Q: A tryptophan near the start of the target chain lies where the antibody's heavy and light chains both reach in. The target is an unannotated protein from an Actinomycetes bacterium, possibly a single domain.

Target sequence: MSWYRVKEDFGDDQLMHRCALAYLSDDLPTGAVIRGVPELRERWNQENAFFSASLDHTIWFHRDIDSSQWHLYEMNCHAYINGRGLAFGYVFSQDGTHVATVAQETLVRLREQ

Starting antibody Fv: VH: QVQLVQSGAEVKKPGASVKVSCKASGYTFTNSFLSWVRQAPGQGLEWMGVIVNRIVTHYAQKLQGRVTMTTDTSTSTAYMELRSLRSDDTAVYYCARIQNPSFAVWGQGTTVTVSS VL: DIQMTQSPSSLSASVGDRVTITCRASEDVDDPLSWYQQKPGKAPKLLIYAYDNLETGVPSRFSGSGSGTDFTLTISSLQPEDFATYYCQQIKSGFTFGQGTKLEIK

Structure prediction before any mutation:
């Protein structure tokens, strides 16, 4: 789990706040898959060990957000089959409110394979 | 304004369990965003884990399997239970409220002594 | 887990001195890093959040700086009440603390 914010203040523009959350959440599923799979986790600190790409990205926005404030992202690997990982997670505001849910299928493969 | 009041000191034998309480006041306890930290005598601060909204818990890897953190919103109270106690679990245990992801408000501490 | 290493582990200084304490992370932490002061028998007190923001009620002689993996707490003119143990904490992933720096009067 990790905390993120953007430094830009979009004021009352909820579309821009949601876009910022979507942007931040897109980079997290790959890490969750690598941490959740022992053979991938062993290579965590090895430069260029992985070929990865986001295949899709789904977000449910449950509440309005202020992306300039800290949000906690809790991402977990649900499945890893044939080089494809499924990550699922929650996004919480700094008072603990569940504001969004994220799901992504991502490609994660060892490069020498 | 915001206060965290912890339960009193405990003396336990190895192999027992301890459950420390942390009662919140001065704010609405609708969401629980609390962490537990311990400090052995003469040692530094050791993060134990966090509980968010009764749904998500994340424990320090060292304590995984021995610790359980829960909350009771009806009493505005958080709990930390540590099982299979060892002598090196002797410490002061703190609860802390997370805000601006810092530990801005701390309980007074609960001394837990584990001795045979 | 991200490991935090503080230096020095202890420091002797005189009232009026400028004191610096450093904290190094095992991985890039960016800006969610906090500093705490703890006096014997008391709970820690938040000094600095988001590496360089002063908590309300904390004297302006305290300041934070740094980026990435290297962070510094500075006390510009040491006062008698500043003798304590100081901890950094990374809050990006987990909430691990440094091992502490004990500041003693010379």
């Amino acid at each position: 789990m990790s905390w993120y914010r953007v430094k830009e203040d979009f004021g009352d523009d909820q579309l821009m706040h949601r876009c910022a959350l979507a942007y931040l959440s897109d980079d997290l599923p790959t890490g969750a898959v690598i941490r959740g799979v022992p053979e991938l986790r062993e290579r965590w600190n090895q430069e260029n060990a992985f070929f990865s790409a986001s295949l899709d990205h789904t977000i449910w926005f449950h509440r309005d957000i202020d992306s300039s404030q800290w949000h906690l992202y809790e991402m977990n690997c649900h499945a890893y089959i044939n080089g494809r990982g499924l990550a699922f997670g929650y996004v919480f505001s700094q008072d603990g409110t569940h504001v969004a849910t994220v799901a992504q299928e991502t490609l994660v493969r060892l490069r020498e394979q | 304004q915001v206060q965290l009041v912890q339960s009193g000191a405990e003396v336990k034998k190895p192999g027992a369990s301890v459950k420390v309480s942390c009662k919140a006041s001065g704010y609405t306890f609708t969401n629980s965003f609390l962490s537990w930290v311990r400090q052995a005598p003469g040692q530094g601060l050791e993060w134990m884990g966090v509980i968010v909204n009764r749904i998500v818990t994340h424990y320090a890897q060292k304590l995984q399997g021995r610790v359980t953190m829960t909350t009771d919103t009806s009493t505005s109270t958080a709990y930390m239970e540590l099982r299979s106690l060892r002598s090196d679990d002797t410490a002061v245990y703190y609860c802390a409220r997370i805000q601006n992801p810092s530990f801005a408000v701390w309980g007074q501490g609960t001394t837990v002594t584990v001795s045979s | 887990d991200i490991q935090m290493t503080q230096s020095p582990s202890s420091l002797s200084a005189s009232v009026g001195d400028r004191v610096t304490i450093t904290c190094r992370a095992s991985e890039d932490v960016d800006d969610p890093l906090s500093w705490y002061q703890q006096k014997p028998g008391k709970a820690p007190k938040l000094l600095i959040y988001a590496y360089d923001n002063l908590e309300t009620g904390v004297p302006s002689r305290f300041s934070g700086s740094g980026s990435g993996t290297d962070f510094t707490l500075t006390i510009s003119s040491l006062q008698p009440e500043d003798f304590a143990t100081y901890y950094c904490q990374q809050i990006k992933s987990g909430f691990t603390f440094g091992q502490g720096t004990k500041l003693e009067i010379k």

How should I read the trials?

A: All structures and binding effects here are computed, not measured. H: and L: mark the antibody's heavy and light chains, each numbered sequentially; unprefixed residues belong to the target. Each trial modifies the parent, the best design so far.

Q: At the start, H:H58 rests against M1 and L:P32 against W70. Is H:H58->R/L:P32->L a gain-of-affinity pair?

A: Yes, predicted affinity improves, and this becomes the parent. Arginine keeps M1 and adds a salt bridge to E74 and a hydrogen bond to N76. Leucine touches both W3 and W70. Either substitution could explain the gain.

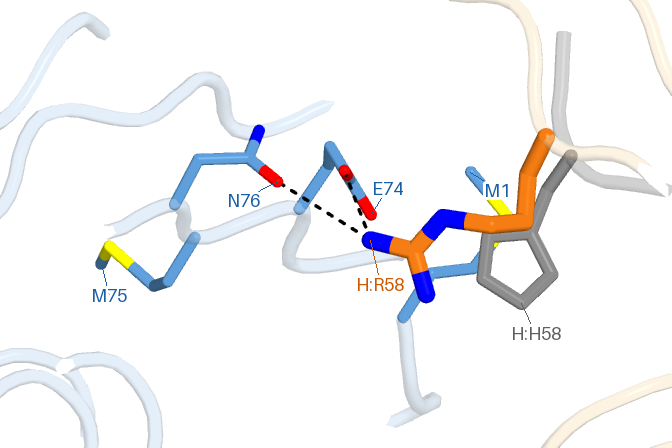
H:H58->R near M1, E74 and N76, with the old side chain gray, the new one orange and target residues blue. Each close-up shows one of several predicted models, with close polar atoms joined by dashes; the text goes by what most predictions agree on, which may be fewer bonds.

Q: H:N100 grazes Q94, while L:L32 spans both tryptophans. Would H:N100->S/L:L32->N disrupt binding?

A: Yes, modelled binding weakens. Serine still grazes Q94, but asparagine loses W3, as do the hydrogen bonds from L:K92. A polar amide probably suits this aromatic patch less well.

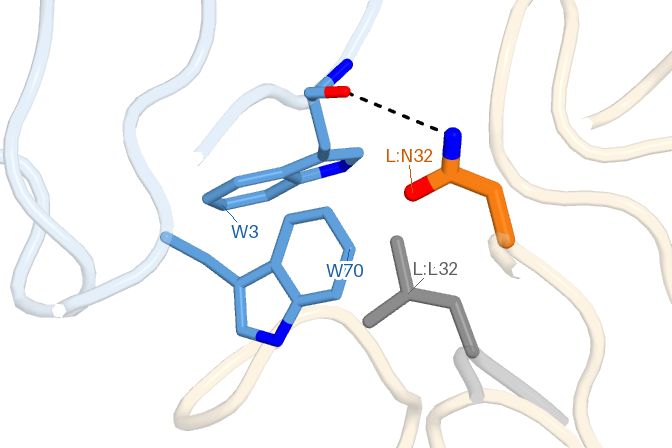
L:L32->N beside W3 and W70.

Q: H:F33 contacts W3, L72 and G96; H:R58 engages M1, E74 and N76. Is binding worse or better with H:F33->G/H:R58->A?

A: Worse, by prediction. Glycine only skims D95 and G96, and alanine retains just M1. Lost packing and lost charge pairing may both contribute.

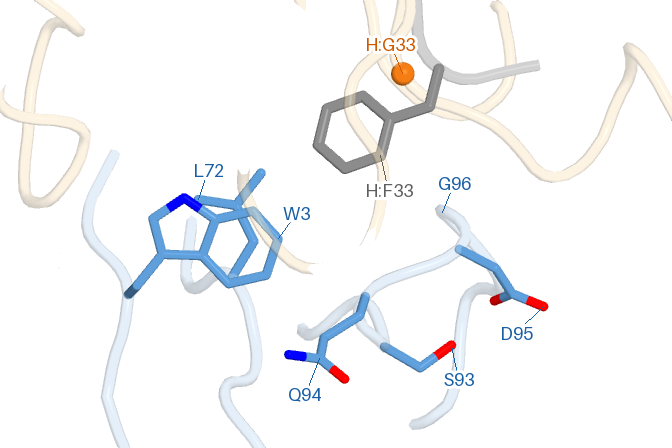
H:F33->G near W3, L72 and G96.

Q: H:N53 touches F92 and hydrogen-bonds to the G96 backbone; L:D30 leans on W70. Does H:N53->Y/L:D30->G gain affinity?

A: No, it reduces predicted affinity. Neither new residue holds a stable contact. Tyrosine may be too large for a spot where a short amide reaches the backbone.

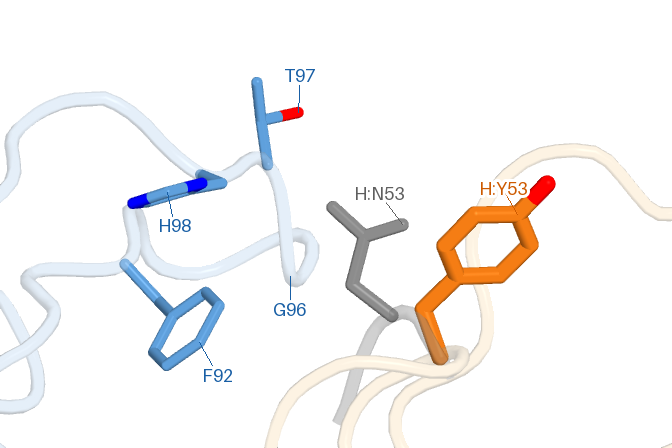
H:N53->Y near F92 and G96.

Q: Starting from those same contacts with F92, G96 and W70, would H:N53->Y/L:D30->R disrupt binding?

A: Yes, predicted binding is severely disrupted. No reliable pose emerges, so contacts cannot explain it. Only L:30 differs from the previous trial, suggesting that arginine is less welcome there than glycine.

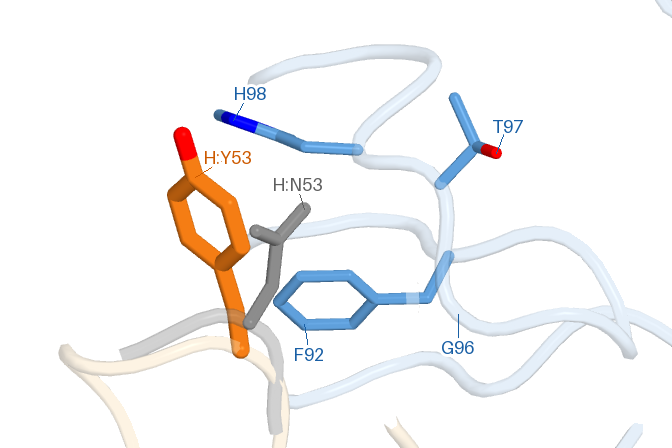
H:N53->Y with F92, G96, T97 and H98.

Q: H:I98 brushes Q94, and L:S93 hydrogen-bonds to S2. Is binding worse or better with H:I98->Q/L:S93->N?

A: Worse in the model. Glutamine finds no lasting partner, asparagine only brushes M1 and S2, and H:R58 loses N76. The missing hydrogen bonds may be responsible.

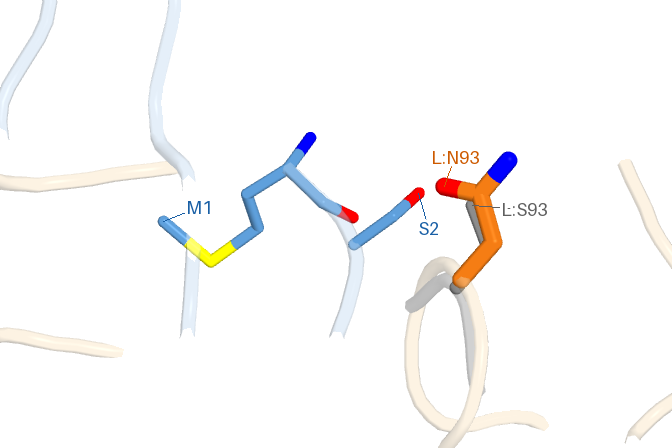
L:S93->N beside M1 and S2.

Q: H:I55 lies against Y90, F92 and H98, and L:L32 against W3 and W70. Does H:I55->Y/L:L32->Y raise affinity?

A: No, computed affinity falls. L:Y32 keeps both tryptophans and hydrogen-bonds to the W3 backbone, but L:I91 loses its bond to W3. H:Y55 leaves its aromatic patch, which may prefer a compact side chain.

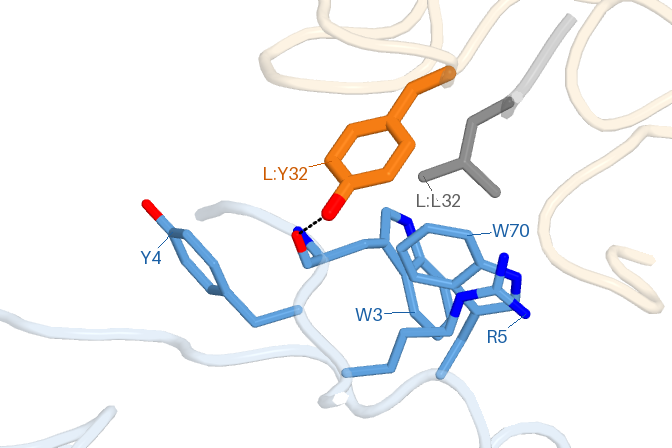
L:L32->Y near W3 and W70.

Q: H:R58 engages M1, E74 and N76, whereas L:F95 scarcely reaches M1 and W3. Would H:R58->F/L:F95->Y disrupt binding?

A: Yes, binding is expected to suffer. Tyrosine adds a hydrogen bond to W3, but H:F58 keeps only M1. Losing arginine's polar contacts probably outweighs that addition.

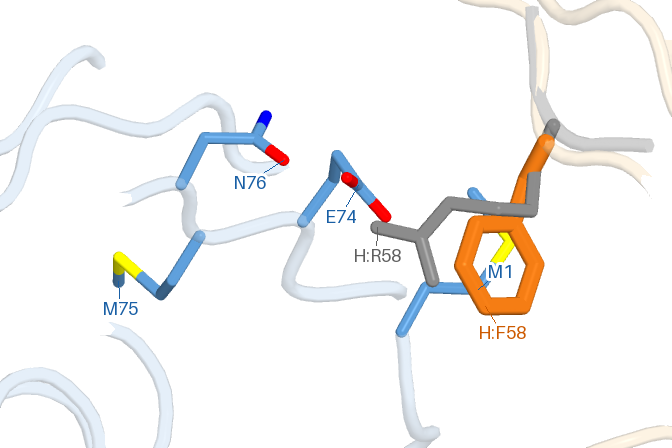
H:R58->F near M1, E74 and N76.

Q: H:F33 contacts W3, L72 and G96, and H:P101 contacts W3 and Q94. Is binding worse or better with H:F33->M/H:P101->V?

A: Better, by prediction, and both carry forward. Methionine retains W3 and L72, while valine adds W70 to proline's contacts, although the salt bridge from L:D31 to R5 disappears. Broader tryptophan coverage may help, but neither substitution is tested alone.

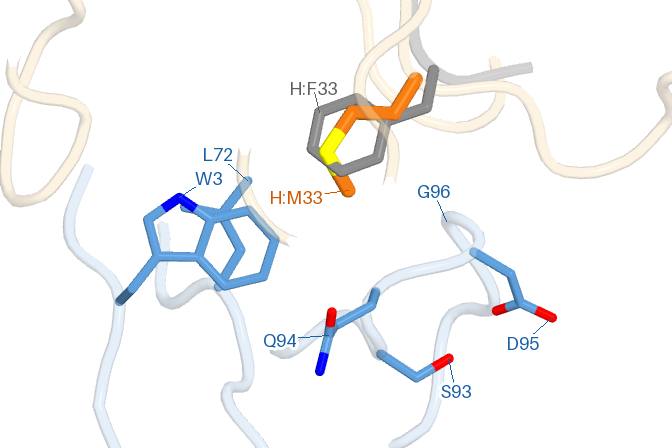
H:F33->M near W3, L72 and G96.

Q: H:R58 still engages M1, E74 and N76, and L:L32 both tryptophans. Does reverting them, H:R58->H/L:L32->P, gain affinity?

A: No, predicted affinity drops. Histidine keeps M1 but offers E74 only a hydrogen bond and misses N76; proline gives up W3. Charge pairing and leucine's reach plausibly both matter.

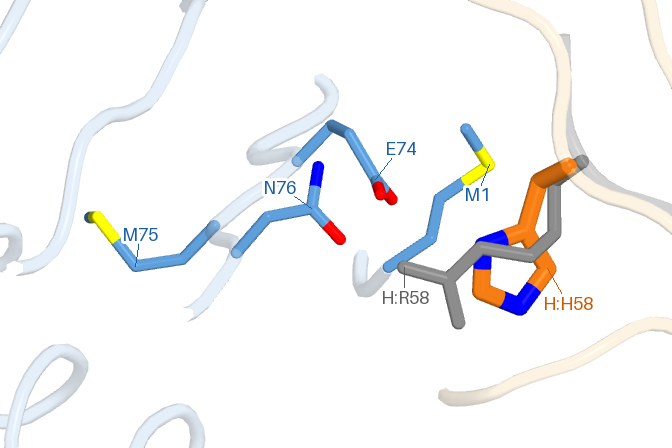
H:R58->H near M1, E74 and N76.

Q: L:L32 touches W3 and W70, and the L:I91 backbone hydrogen-bonds to W3. Would L:L32->Y/L:I91->L disrupt binding?

A: Yes, modelled binding is far weaker. Those contacts survive and tyrosine bonds to the W3 backbone, but L:K92 loses both its bonds to that backbone. The substitutions may displace the neighboring light-chain loop.

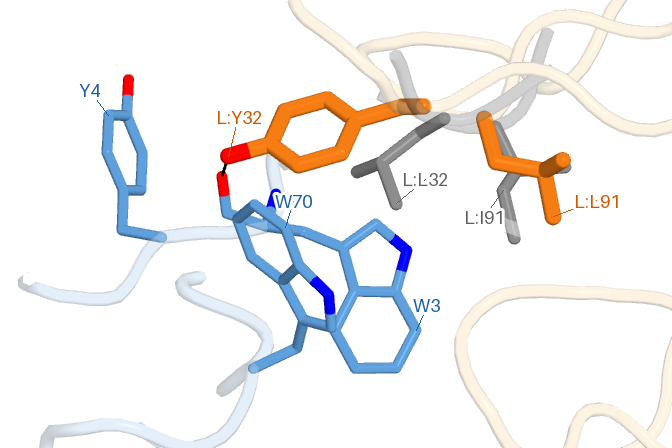
L:L32->Y/L:I91->L with W3, Y4 and W70.

Q: With H:R58 on M1, E74 and N76, and L:L32 on the tryptophans, is binding worse or better with H:R58->Q/L:L32->F?

A: Far worse, as computed. Phenylalanine keeps both tryptophans, while neutral glutamine retains only M1, and L:S93 loses its bond to S2. The missing salt bridge is a likely cost, though added bulk may contribute.

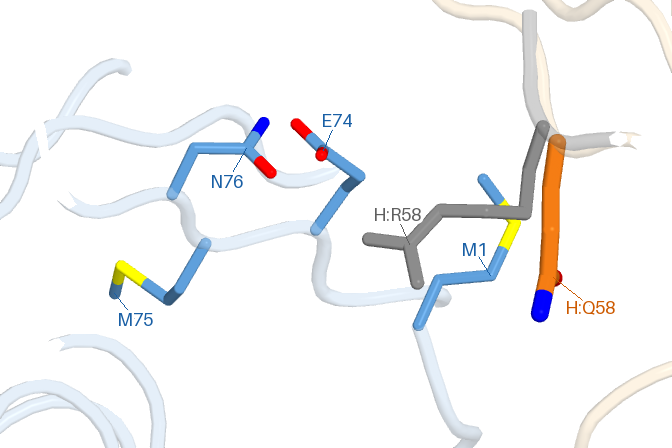
H:R58->Q near M1, E74 and N76.

Q: L:K92 hydrogen-bonds twice to the W3 backbone, and L:S93 bonds to M1 and S2. Is L:K92->R/L:S93->T a gain-of-affinity pair?

A: No, predicted affinity is essentially unchanged. Each position loses one bond, but backbone pairing with W3 and the S2 bond persist. L:G94 now pairs with M1 and L:D31 regains R5, perhaps compensating. The parent stays.

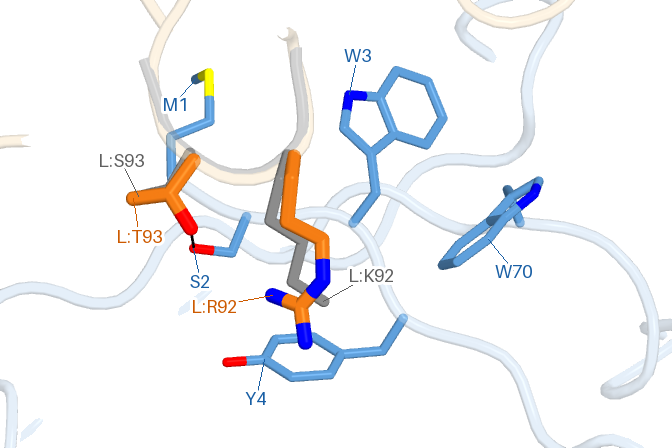
L:K92->R/L:S93->T beside M1, S2 and W3.

Q: Again H:R58 holds M1, E74 and N76, and L:L32 holds W3 and W70. Would H:R58->F/L:L32->W disrupt binding?

A: Yes, the predicted loss is large. H:F58 touches only M1, and L:W32 only W70. The lost salt bridge and an oversized ring may both count.

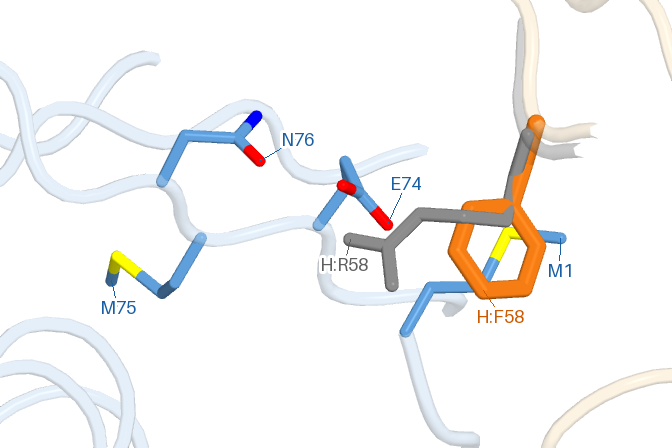
H:R58->F with M1, E74, M75 and N76.

Q: H:I98 only skims W3 and Q94, as L:G94 does M1. Is binding worse or better with H:I98->L/L:G94->L?

A: Better in the model, making this the parent. H:L98 settles against W3, while L:L94 remains marginal. H:N100 gains backbone pairing with Q94, and H:M33 trades W3 and L72 for D95. Leucine's different branching may suit W3, though the credit cannot be divided.

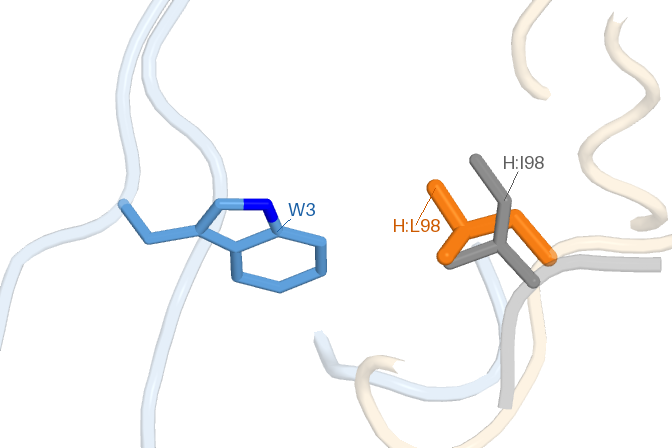
H:I98->L beside W3.

Q: H:I55 contacts Y90, F92 and H98; L:Y51 has no consistent partner. Does H:I55->L/L:Y51->A gain affinity?

A: No, expected affinity is about the same, so the parent stays. Leucine covers the same patch and alanine remains unengaged, suggesting that either aliphatic shape serves at H:55.

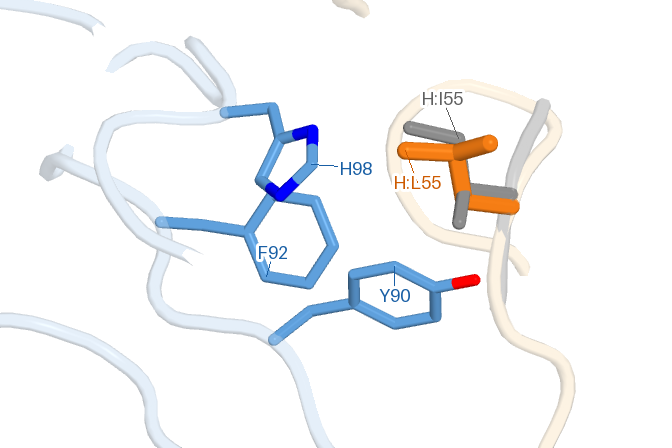
H:I55->L near Y90, F92 and H98.

Q: H:V56 sits against E74, Y90 and F92, and H:V101 against W3, W70 and Q94. Would H:V56->P/H:V101->R disrupt binding?

A: Yes, predicted binding deteriorates sharply. Arginine keeps valine's contacts and hydrogen-bonds to Q94, but proline disengages, H:I55 loses H98 and H:L98 loses W3. Proline may distort its loop, and arginine may crowd its neighbors.

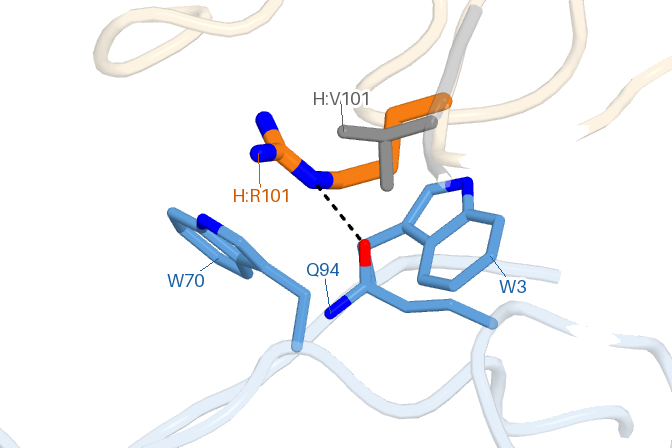
H:V101->R near W3, W70 and Q94.

Q: Which design is best overall?

A: The one carrying H:F33->M/H:H58->R/H:I98->L/H:P101->V/L:P32->L/L:G94->L. It is predicted to bind far better than the start, with a confidently modelled interface.

Its sequence: VH: QVQLVQSGAEVKKPGASVKVSCKASGYTFTNSMLSWVRQAPGQGLEWMGVIVNRIVTRYAQKLQGRVTMTTDTSTSTAYMELRSLRSDDTAVYYCARLQNVSFAVWGQGTTVTVSS VL: DIQMTQSPSSLSASVGDRVTITCRASEDVDDLLSWYQQKPGKAPKLLIYAYDNLETGVPSRFSGSGSGTDFTLTISSLQPEDFATYYCQQIKSLFTFGQGTKLEIK

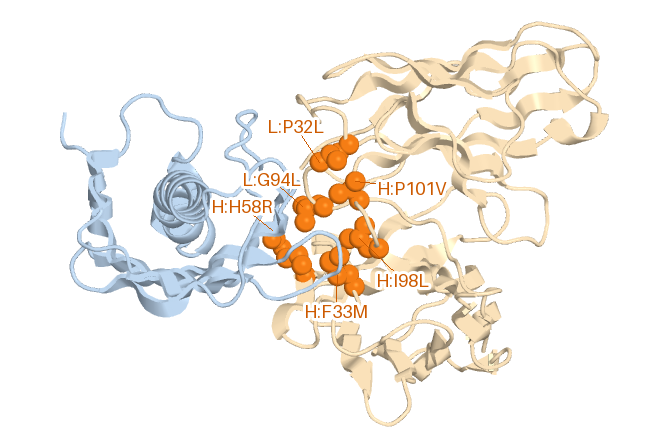
The final complex, with the target pale blue, the binder pale orange and substituted side chains as orange spheres.

Q: What does this target want from a binder?

A: The predictions favor medium-sized aliphatic side chains around W3 and W70: leucine at L:32 and H:98, and valine at H:101. They likewise favor compact hydrophobic residues at H:55 and H:56 against Y90 and F92.

The preferred polar contacts are H:R58 pairing with E74, H:N53 reaching the G96 backbone, a small hydroxyl at L:93 for S2, and backbone pairing between L:92 and W3.

Substitutions come in pairs, so individual preferences remain inferences. Still, the predictions argue against replacing H:R58, putting an aromatic residue, asparagine or proline at L:32, and introducing tyrosine at H:53 or H:55, glycine at H:33, proline at H:56 or arginine at L:30.